The target is a BRCT domain-containing protein.

Target sequence: MADLKGKTFCFTGKLDSMTRKEAQELVEKHGGVSKSSVVKNLTYLVSNSDKETTKIIKAKEQGTKIITEKQFLELIK

Starting antibody Fv, numbered sequentially along each chain: VH: QITLKESGPTLVKPTQTLTLTCTFSGFSFDTAGRGVSWIRQPPGKALEWLASIAPYDLQVNNPSLKSRLTVTKDTSKNQVVLTMTNMDPVDTATYYCARGRIIDDIVVGFDVWGQGTLVTVSS VL: DIQMTQSPSSLSTSVGDRVTITCRASQGIDDDLAWYQQKPGKAPKLLIYAASNLYSGVASRFSGSGSGTDFTFTISSLQPEDVATYFCQQRYLLLATFGQGTKLEIK

Predicted structure:
């Protein structure tokens, strides 16, 4: 069973399977913490876009791993 | 024009496995937002959501029925299939498939429904 | 599990009357609530989404309000074609739960 304890997530852009609010609450339900911005030491930025947004640029600058919605769903099963 | 239609057996015996197919047209599964859901209604009773399958194979089952339900899709045929094991007379109901939507990051609910198919579970 | 309790279970009233149906969630669901109309032998028809938004093509006499746990559905002036069963439905956190329904009849 997925356990996101100690992991932090930020969502940017549109999701295809759920609302961003739902995704944030699922993170919390699985023991993770959702963040509204790309904070220092953010574990994952979730994005379906390859477009260079402000959040994607910041994540790349600080070495935050960027994953897709599909990859996020694999973490919470 | 958006349509969904349920097909499958109308009579099953207790303990048998029910397989129902939802054939849809007029929308793309990958961009519908919420995919396709199965909902049932026993005669004269409340609607009960059974399961959904959404983009990226996100499968969500009603927790009270989780071990009995499987939902799969074949996007090349515009079909979603429900399998429900160990049928019992209490599972007698009209079974619907319906499209779910998200518009502007807001859940809209089930905006287009099939006509439904009555499945009777009887010895 | 989020349970939805509808009131009343049935209602008989006159053409032109204001109809009010309530729905209560067992926990907060923000505004993630829809209202459906179902006529005998037919599939449900979506009327209201996100508690208060009128779905496309639905008559303006239908409305909804509320957030959190307490929600209200209103028909401002009942018409003969509004005889049906009405259901609320929550869809909070990917699950869906329907109320038990309100059967509306004309006296």
């Amino acid at each position: 069973m997925a356990d996101l304890k100690g992991k932090t997530f930020c969502f940017t852009g549109k999701l295809d399977s759920m609302t961003r609010k739902e995704a944030q609450e699922l993170v919390e339900k699985h023991g993770g913490v959702s963040k509204s911005s790309v904070v220092k030491n953010l574990t994952y930025l979730v994005s379906n876009s390859d477009k260079e947004t402000t959040k994607i640029i910041k994540a790349k600058e600080q070495g935050t791993k960027i994953i897709t919605e599909k990859q996020f769903l694999e973490l919470i099963k | 024009q958006i349509t969904l239609k349920e097909s499958g057996p109308t009579l099953v015996k207790p303990t048998q496995t029910l397989t129902l197919t939802c054939t849809f047209s007029g929308f793309s599964f990958d961009t519908a937002g919420r995919g396709v859901s199965w909902i049932r209604q026993p005669p004269g009773k409340a609607l009960e959501w059974l399961a959904s399958i959404a983009p990226y194979d996100l499968q969500v089952n009603n927790p009270s029925l989780k071990s009995r339900l499987t939902v799969t899709k074949d996007t090349s045929k515009n079909q979603v299939v429900l399998t429900m094991t160990n049928m019992d007379p209490v599972d007698t109901a009209t079974y619907y498939c319906a499209r779910g939507r998200i518009i502007d990051d807001i859940v809209v609910g089930f905006d287009v429904w099939g006509q439904g198919t009555l499945v009777t579970v009887s010895s | 599990d989020i349970q939805m309790t509808q009131s009343p279970s049935s209602l008989s009233t006159s053409v032109g009357d204001r109809v009010t149906i309530t729905c209560r969630a067992s926990q907060g669901i923000d505004d993630d609530l829809a209202w459906y109309q179902q006529k005998p032998g037919k599939a449900p028809k979506l009327l209201i989404y996100a508690a208060s938004n009128l779905y496309s093509g639905v008559a303006s006499r239908f409305s909804g309000s509320g957030s959190g746990t307490d929600f209200t559905f209103t028909i401002s002036s009942l018409q003969p074609e509004d005889v049906a069963t009405y259901f609320c439905q929550q869809r909070y956190l990917l699950l869906a739960t329907f109320g038990q329904g309100t059967k509306l009849e004309i006296k």

Every structure here is predicted, and each verdict on binding is computed from the modelled interface rather than measured.

The first candidate carries heavy-chain R34S in CDR-H1, where Arg34 forms a salt bridge with the target's Glu22. It is expected to be a weaker binder, so the starting design remains the current lead. The variant cannot be placed reliably on the target, which leaves its contacts unknown and the role of the missing charge uncertain.

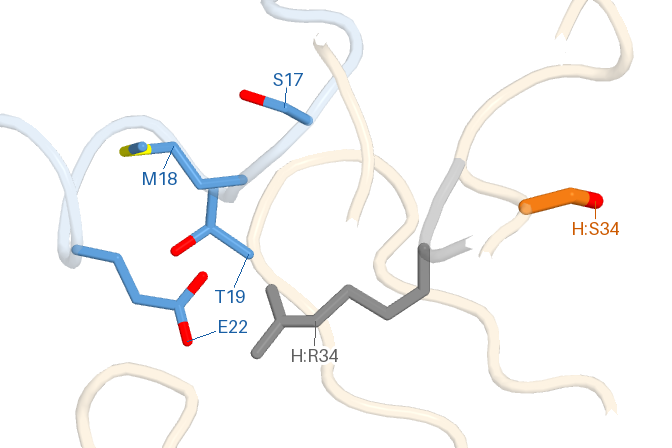
Heavy-chain R34S laid onto the earlier design's pose, with the old side chain in gray, the new one in orange and target Ser17, Met18, Thr19 and Glu22 in blue. In every panel, a dashed line is a polar contact in that particular model; the text counts only contacts that most of the models share.

Light-chain Y92K replaces a CDR-L3 tyrosine that rests against target Glu25 and hydrogen-bonds to it. The prediction is a stronger binder, and this becomes the current lead. Lys92 still lies against Glu25 and now forms a salt bridge with it, while light-chain Leu93 gains contact with target Lys29. Pairing opposite charges probably outweighs the cost of bringing the new lysine near the target's Lys21.

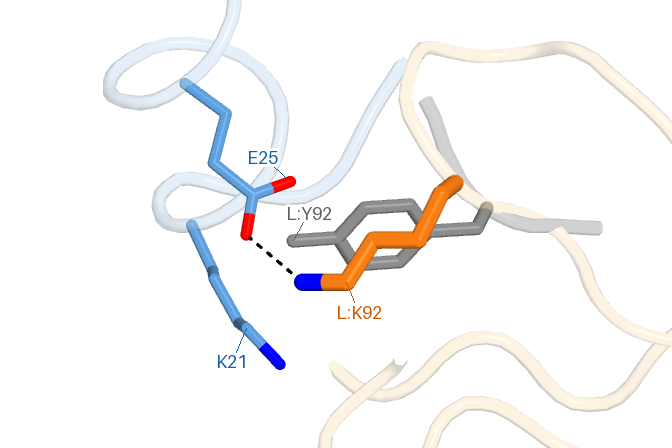
Light-chain Y92K with target Lys21 and Glu25.

Heavy-chain R34V/V107G changes the arginine paired with target Glu22 and a CDR-H3 valine that grazes target Thr19 and Glu22. This candidate is expected to bind more strongly than the current lead, and both swaps are carried forward. Neither new residue makes much contact. Nearby, however, heavy-chain Ala32 settles against target Asp16, and heavy-chain Gly33 forms a backbone-to-backbone hydrogen bond with it. The smaller residues may together let CDR-H1 sit closer, although neither swap can be credited alone.

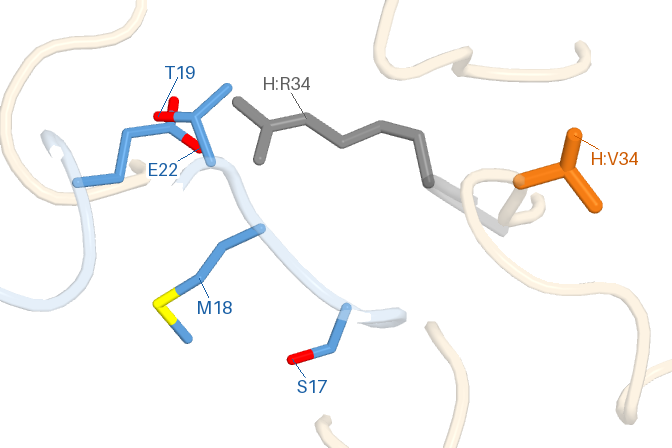
Heavy-chain R34V with target Ser17, Met18, Thr19 and Glu22.

Next comes heavy-chain G33F/light-chain D32N. The glycine makes that backbone bond to target Asp16, and the CDR-L1 aspartate forms a salt bridge with target Lys21 while lying near Glu25. A weaker binder is expected, and the pair is set aside. Phe33 keeps the backbone bond and lies against target Lys14, Leu15 and Asp16, but Asn32 has no lasting contact. The lost salt bridge may cost more than the ring adds, though the two effects are not separated.

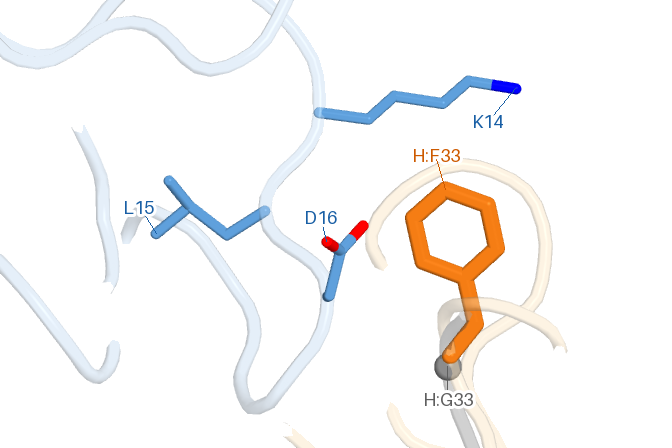
Heavy-chain G33F with target Lys14, Leu15 and Asp16.

Heavy-chain D105T alters a CDR-H3 aspartate that touches target Lys14 and holds target Arg20 through both a salt bridge and a hydrogen bond to its backbone. The candidate is expected to be a much weaker binder, so Asp105 stays. Thr105 only brushes target Thr19. A neutral hydroxyl apparently cannot stand in for a carboxylate that complements the arginine's charge.

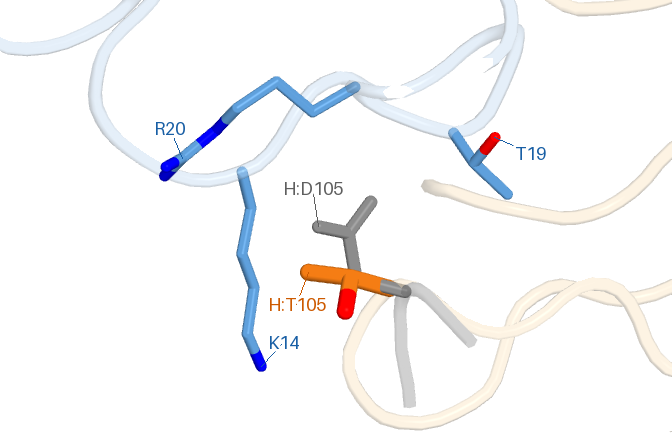
Heavy-chain D105T with target Lys14, Thr19 and Arg20.

Also in CDR-H3, heavy-chain G100F replaces a glycine with no consistent target contact. Predicted to be a stronger binder, this candidate takes over as the current lead. Phe100 merely skims target Ser17, and heavy-chain Ile102 picks up contact with target Thr19. These small changes do not fully explain the gain; the larger, less flexible residue may steady the loop.

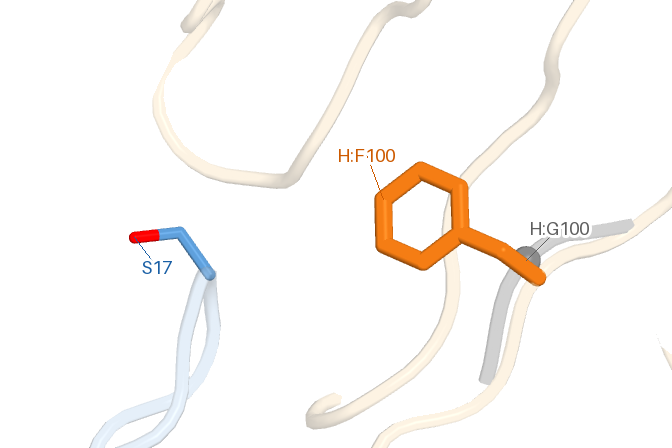
Heavy-chain G100F with target Ser17.

Light-chain K92Q/L93E changes two CDR-L3 neighbours: Lys92, paired with target Glu25, and Leu93, which lies across target Glu25 and Lys29. The expectation is a far weaker binder, and neither swap is kept. Gln92 hardly reaches Glu25, while Glu93 forms a salt bridge with Lys29. That new pairing seems too little to repay the loosened hold on Glu25 at both positions.

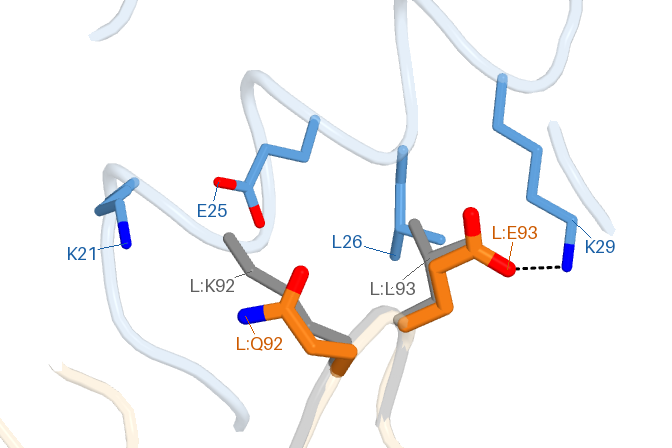
Light-chain K92Q/L93E with target Lys21, Glu25, Leu26 and Lys29.

Light-chain L93N changes only the leucine spanning target Glu25 and Lys29. It is expected to be a much weaker binder, leaving the current lead in place. Asn93 retains Lys29 but not Glu25, and light-chain Asp32 loses its salt bridge to target Lys21. Leucine probably suits this helix because it covers the hydrocarbon stems of charged side chains, which a small polar amide does poorly.

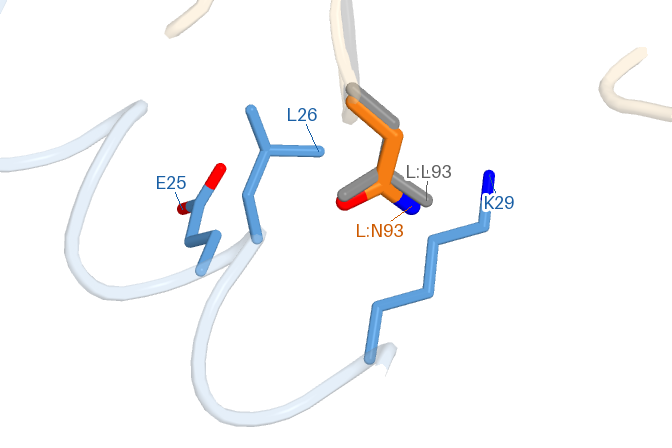
Light-chain L93N with target Glu25, Leu26 and Lys29.

In heavy-chain L58R/I102V, the outgoing CDR-H2 leucine touches target Leu73, and the CDR-H3 isoleucine lies along target Ser17, Met18 and Thr19. Binding is predicted to be far weaker, and the pair is dropped. Arg58 still meets Leu73, but Val102 no longer reaches Ser17. Target Lys14 trades its contact with heavy-chain Asp105 for a salt bridge with heavy-chain Asp104. The cause could be a charge beside nonpolar Leu73, the shorter side chain at 102, or both.

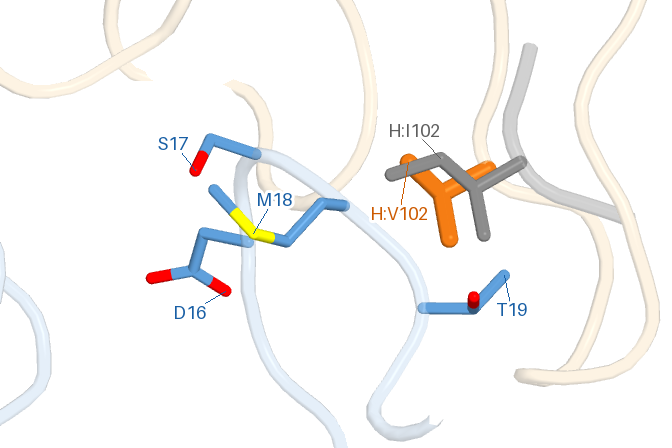
Heavy-chain I102V with target Asp16, Ser17, Met18 and Thr19.

Heavy-chain V34Y replaces a valine that has only glancing contact with target Asp16. A much weaker binder is expected, so Val34 is retained. Tyr34 engages Asp16 just as little, while heavy-chain Ile102 loses target Ser17 and heavy-chain Asp105 exchanges target Lys14 for Thr19. The bulky ring may disturb CDR-H3, since its own target contact does not explain the drop.

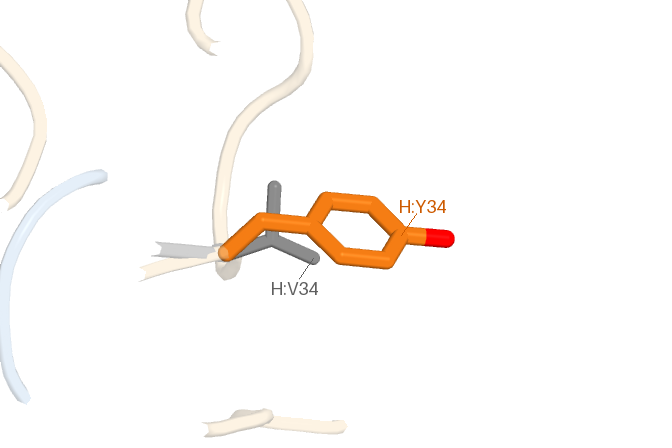
Heavy-chain V34Y, with no target residue near enough to be drawn.

Heavy-chain Y56F/light-chain D31E involves both chains. The CDR-H2 tyrosine sits among target Asp16, Glu69, Lys70 and Leu73 and hydrogen-bonds to Asp16; the CDR-L1 aspartate just reaches target Lys21. This is expected to be a comparable binder, and the current lead stands. Phe56 keeps the same neighbours without the hydrogen bond, and Glu31 makes no stable contact. The ring therefore seems to matter more than its hydroxyl, unless the light-chain swap masks a loss.

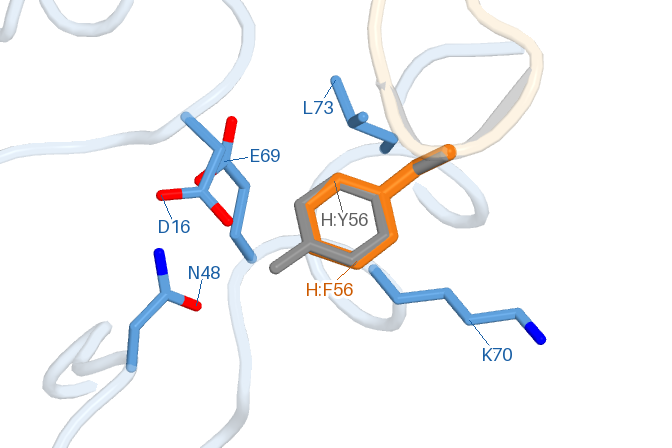
Heavy-chain Y56F with target Asp16, Asn48, Glu69, Lys70 and Leu73.

Heavy-chain Y56N puts a small amide in place of that same ring among target Asp16, Glu69, Lys70 and Leu73. The candidate is modelled as a far weaker binder and is not kept. Asn56 hydrogen-bonds to target Ser17 and Glu69 and still touches Leu73, and heavy-chain Asp57 pairs with target Lys70. However, heavy-chain Ala54 and Pro55 lose their hold on the target's Asp16–Ser17 stretch. The ring likely seats CDR-H2 in a way the new polar contacts cannot.

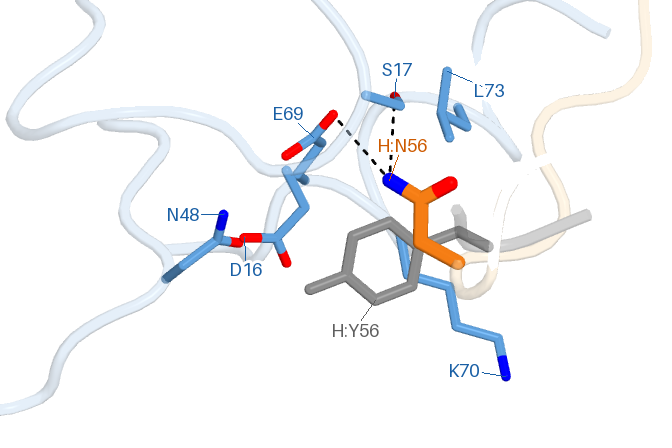
Heavy-chain Y56N with target Asp16, Ser17, Asn48, Glu69, Lys70 and Leu73.

Heavy-chain A32H enlarges a CDR-H1 alanine that rests on target Asp16. Expected binding is about the same, so the current lead keeps Ala32. His32 maintains the contact and adds a hydrogen bond to Asp16. That bond may do no more than repay the cost of stripping water from the two polar groups.

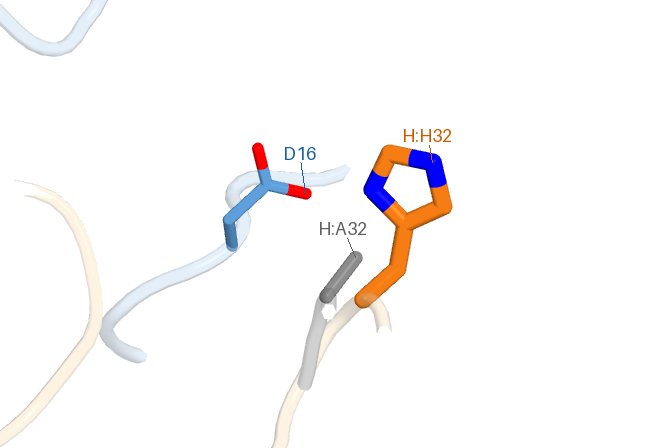
Heavy-chain A32H with target Asp16.

Light-chain L93G removes the side chain lying over target Glu25 and Lys29. The result is expected to be a much weaker binder, and Leu93 stays. Gly93 has no persistent contact, and neighbouring light-chain Leu94 loses target Leu26. As with asparagine here, the loss of nonpolar cover is a likely cause, perhaps compounded by a more flexible loop.

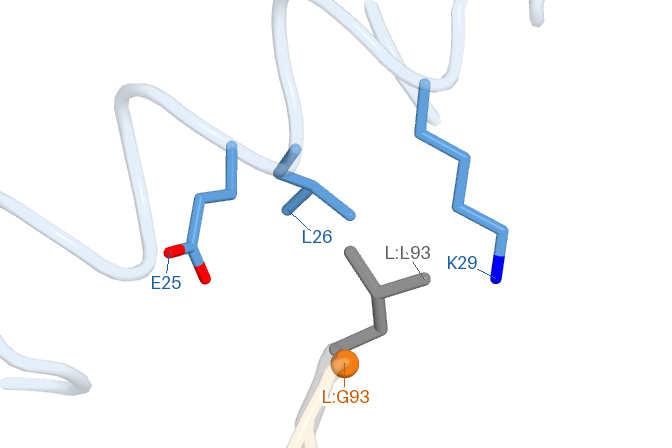
Light-chain L93G with target Glu25, Leu26 and Lys29.

Heavy-chain I102D places a carboxylate where isoleucine runs along target Ser17, Met18 and Thr19. A far weaker binder is predicted, and the current lead is unchanged. Asp102 finds no stable partner, and the antibody adopts a different pose on the target. Burying a charge against this uncharged stretch is probably too costly for the earlier arrangement to hold.

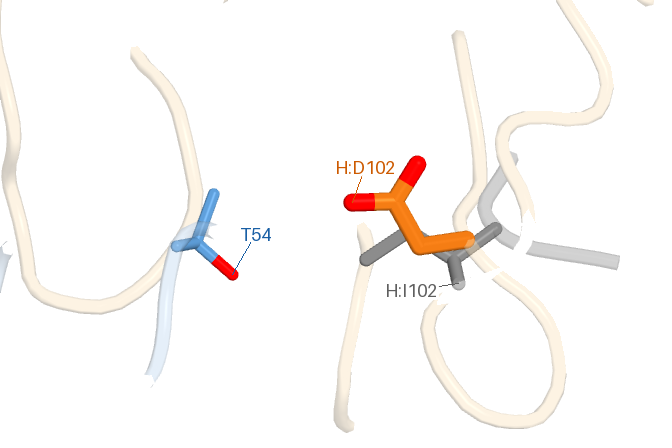
Heavy-chain I102D, with the old binder laid onto the new pose and target Thr54 drawn.

The best design overall combines heavy-chain R34V/G100F/V107G with light-chain Y92K. It is expected to be a much stronger binder than the start, and its interface is predicted with confidence.

Final sequence: VH: QITLKESGPTLVKPTQTLTLTCTFSGFSFDTAGVGVSWIRQPPGKALEWLASIAPYDLQVNNPSLKSRLTVTKDTSKNQVVLTMTNMDPVDTATYYCARFRIIDDIGVGFDVWGQGTLVTVSS VL: DIQMTQSPSSLSTSVGDRVTITCRASQGIDDDLAWYQQKPGKAPKLLIYAASNLYSGVASRFSGSGSGTDFTFTISSLQPEDVATYFCQQRKLLLATFGQGTKLEIK

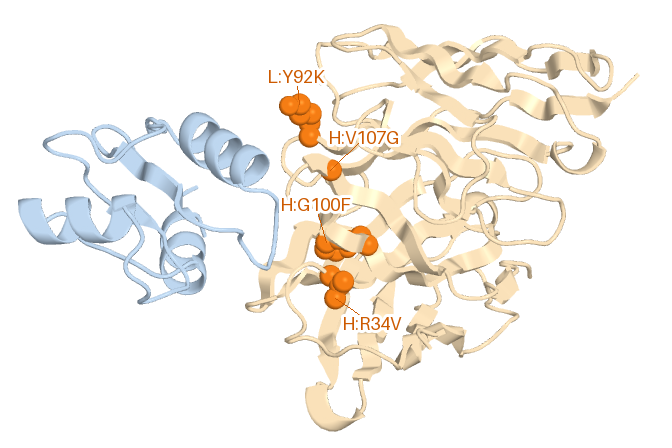
The whole final complex, with the target in pale blue, the binder in pale orange and the side chains that differ from the start as orange spheres.

The predictions favor a binder that fits closely around the target's Asp16–Thr19 loop. Heavy-chain position 56 wants an aromatic ring reaching from that loop to target Glu69, Lys70 and Leu73, and heavy-chain 102 does best as nonpolar isoleucine. Heavy-chain Ala54, Pro55 and the Gly33 backbone also line the loop, while heavy-chain Leu58 covers target Leu73. Heavy-chain Phe100 and the Val34/Gly107 combination appear to help indirectly.

Along the target's Arg20–Lys29 helix, the predictions favor matched charges beside nonpolar cover. Heavy-chain Asp105 meets target Arg20, light-chain Asp30 and Asp32 meet target Lys21, and light-chain Arg91 and Lys92 meet target Glu22 and Glu25, respectively. Light-chain Leu93 and Leu94 supply the hydrophobic surface.

By the same predictions, it is best to avoid neutralizing heavy-chain Asp105, placing tyrosine at heavy-chain 34, or putting small or polar residues in place of the side chains at heavy-chain 56 and 102 and light-chain 93. In these candidates, an added hydrogen bond or salt bridge does not make up for lost packing.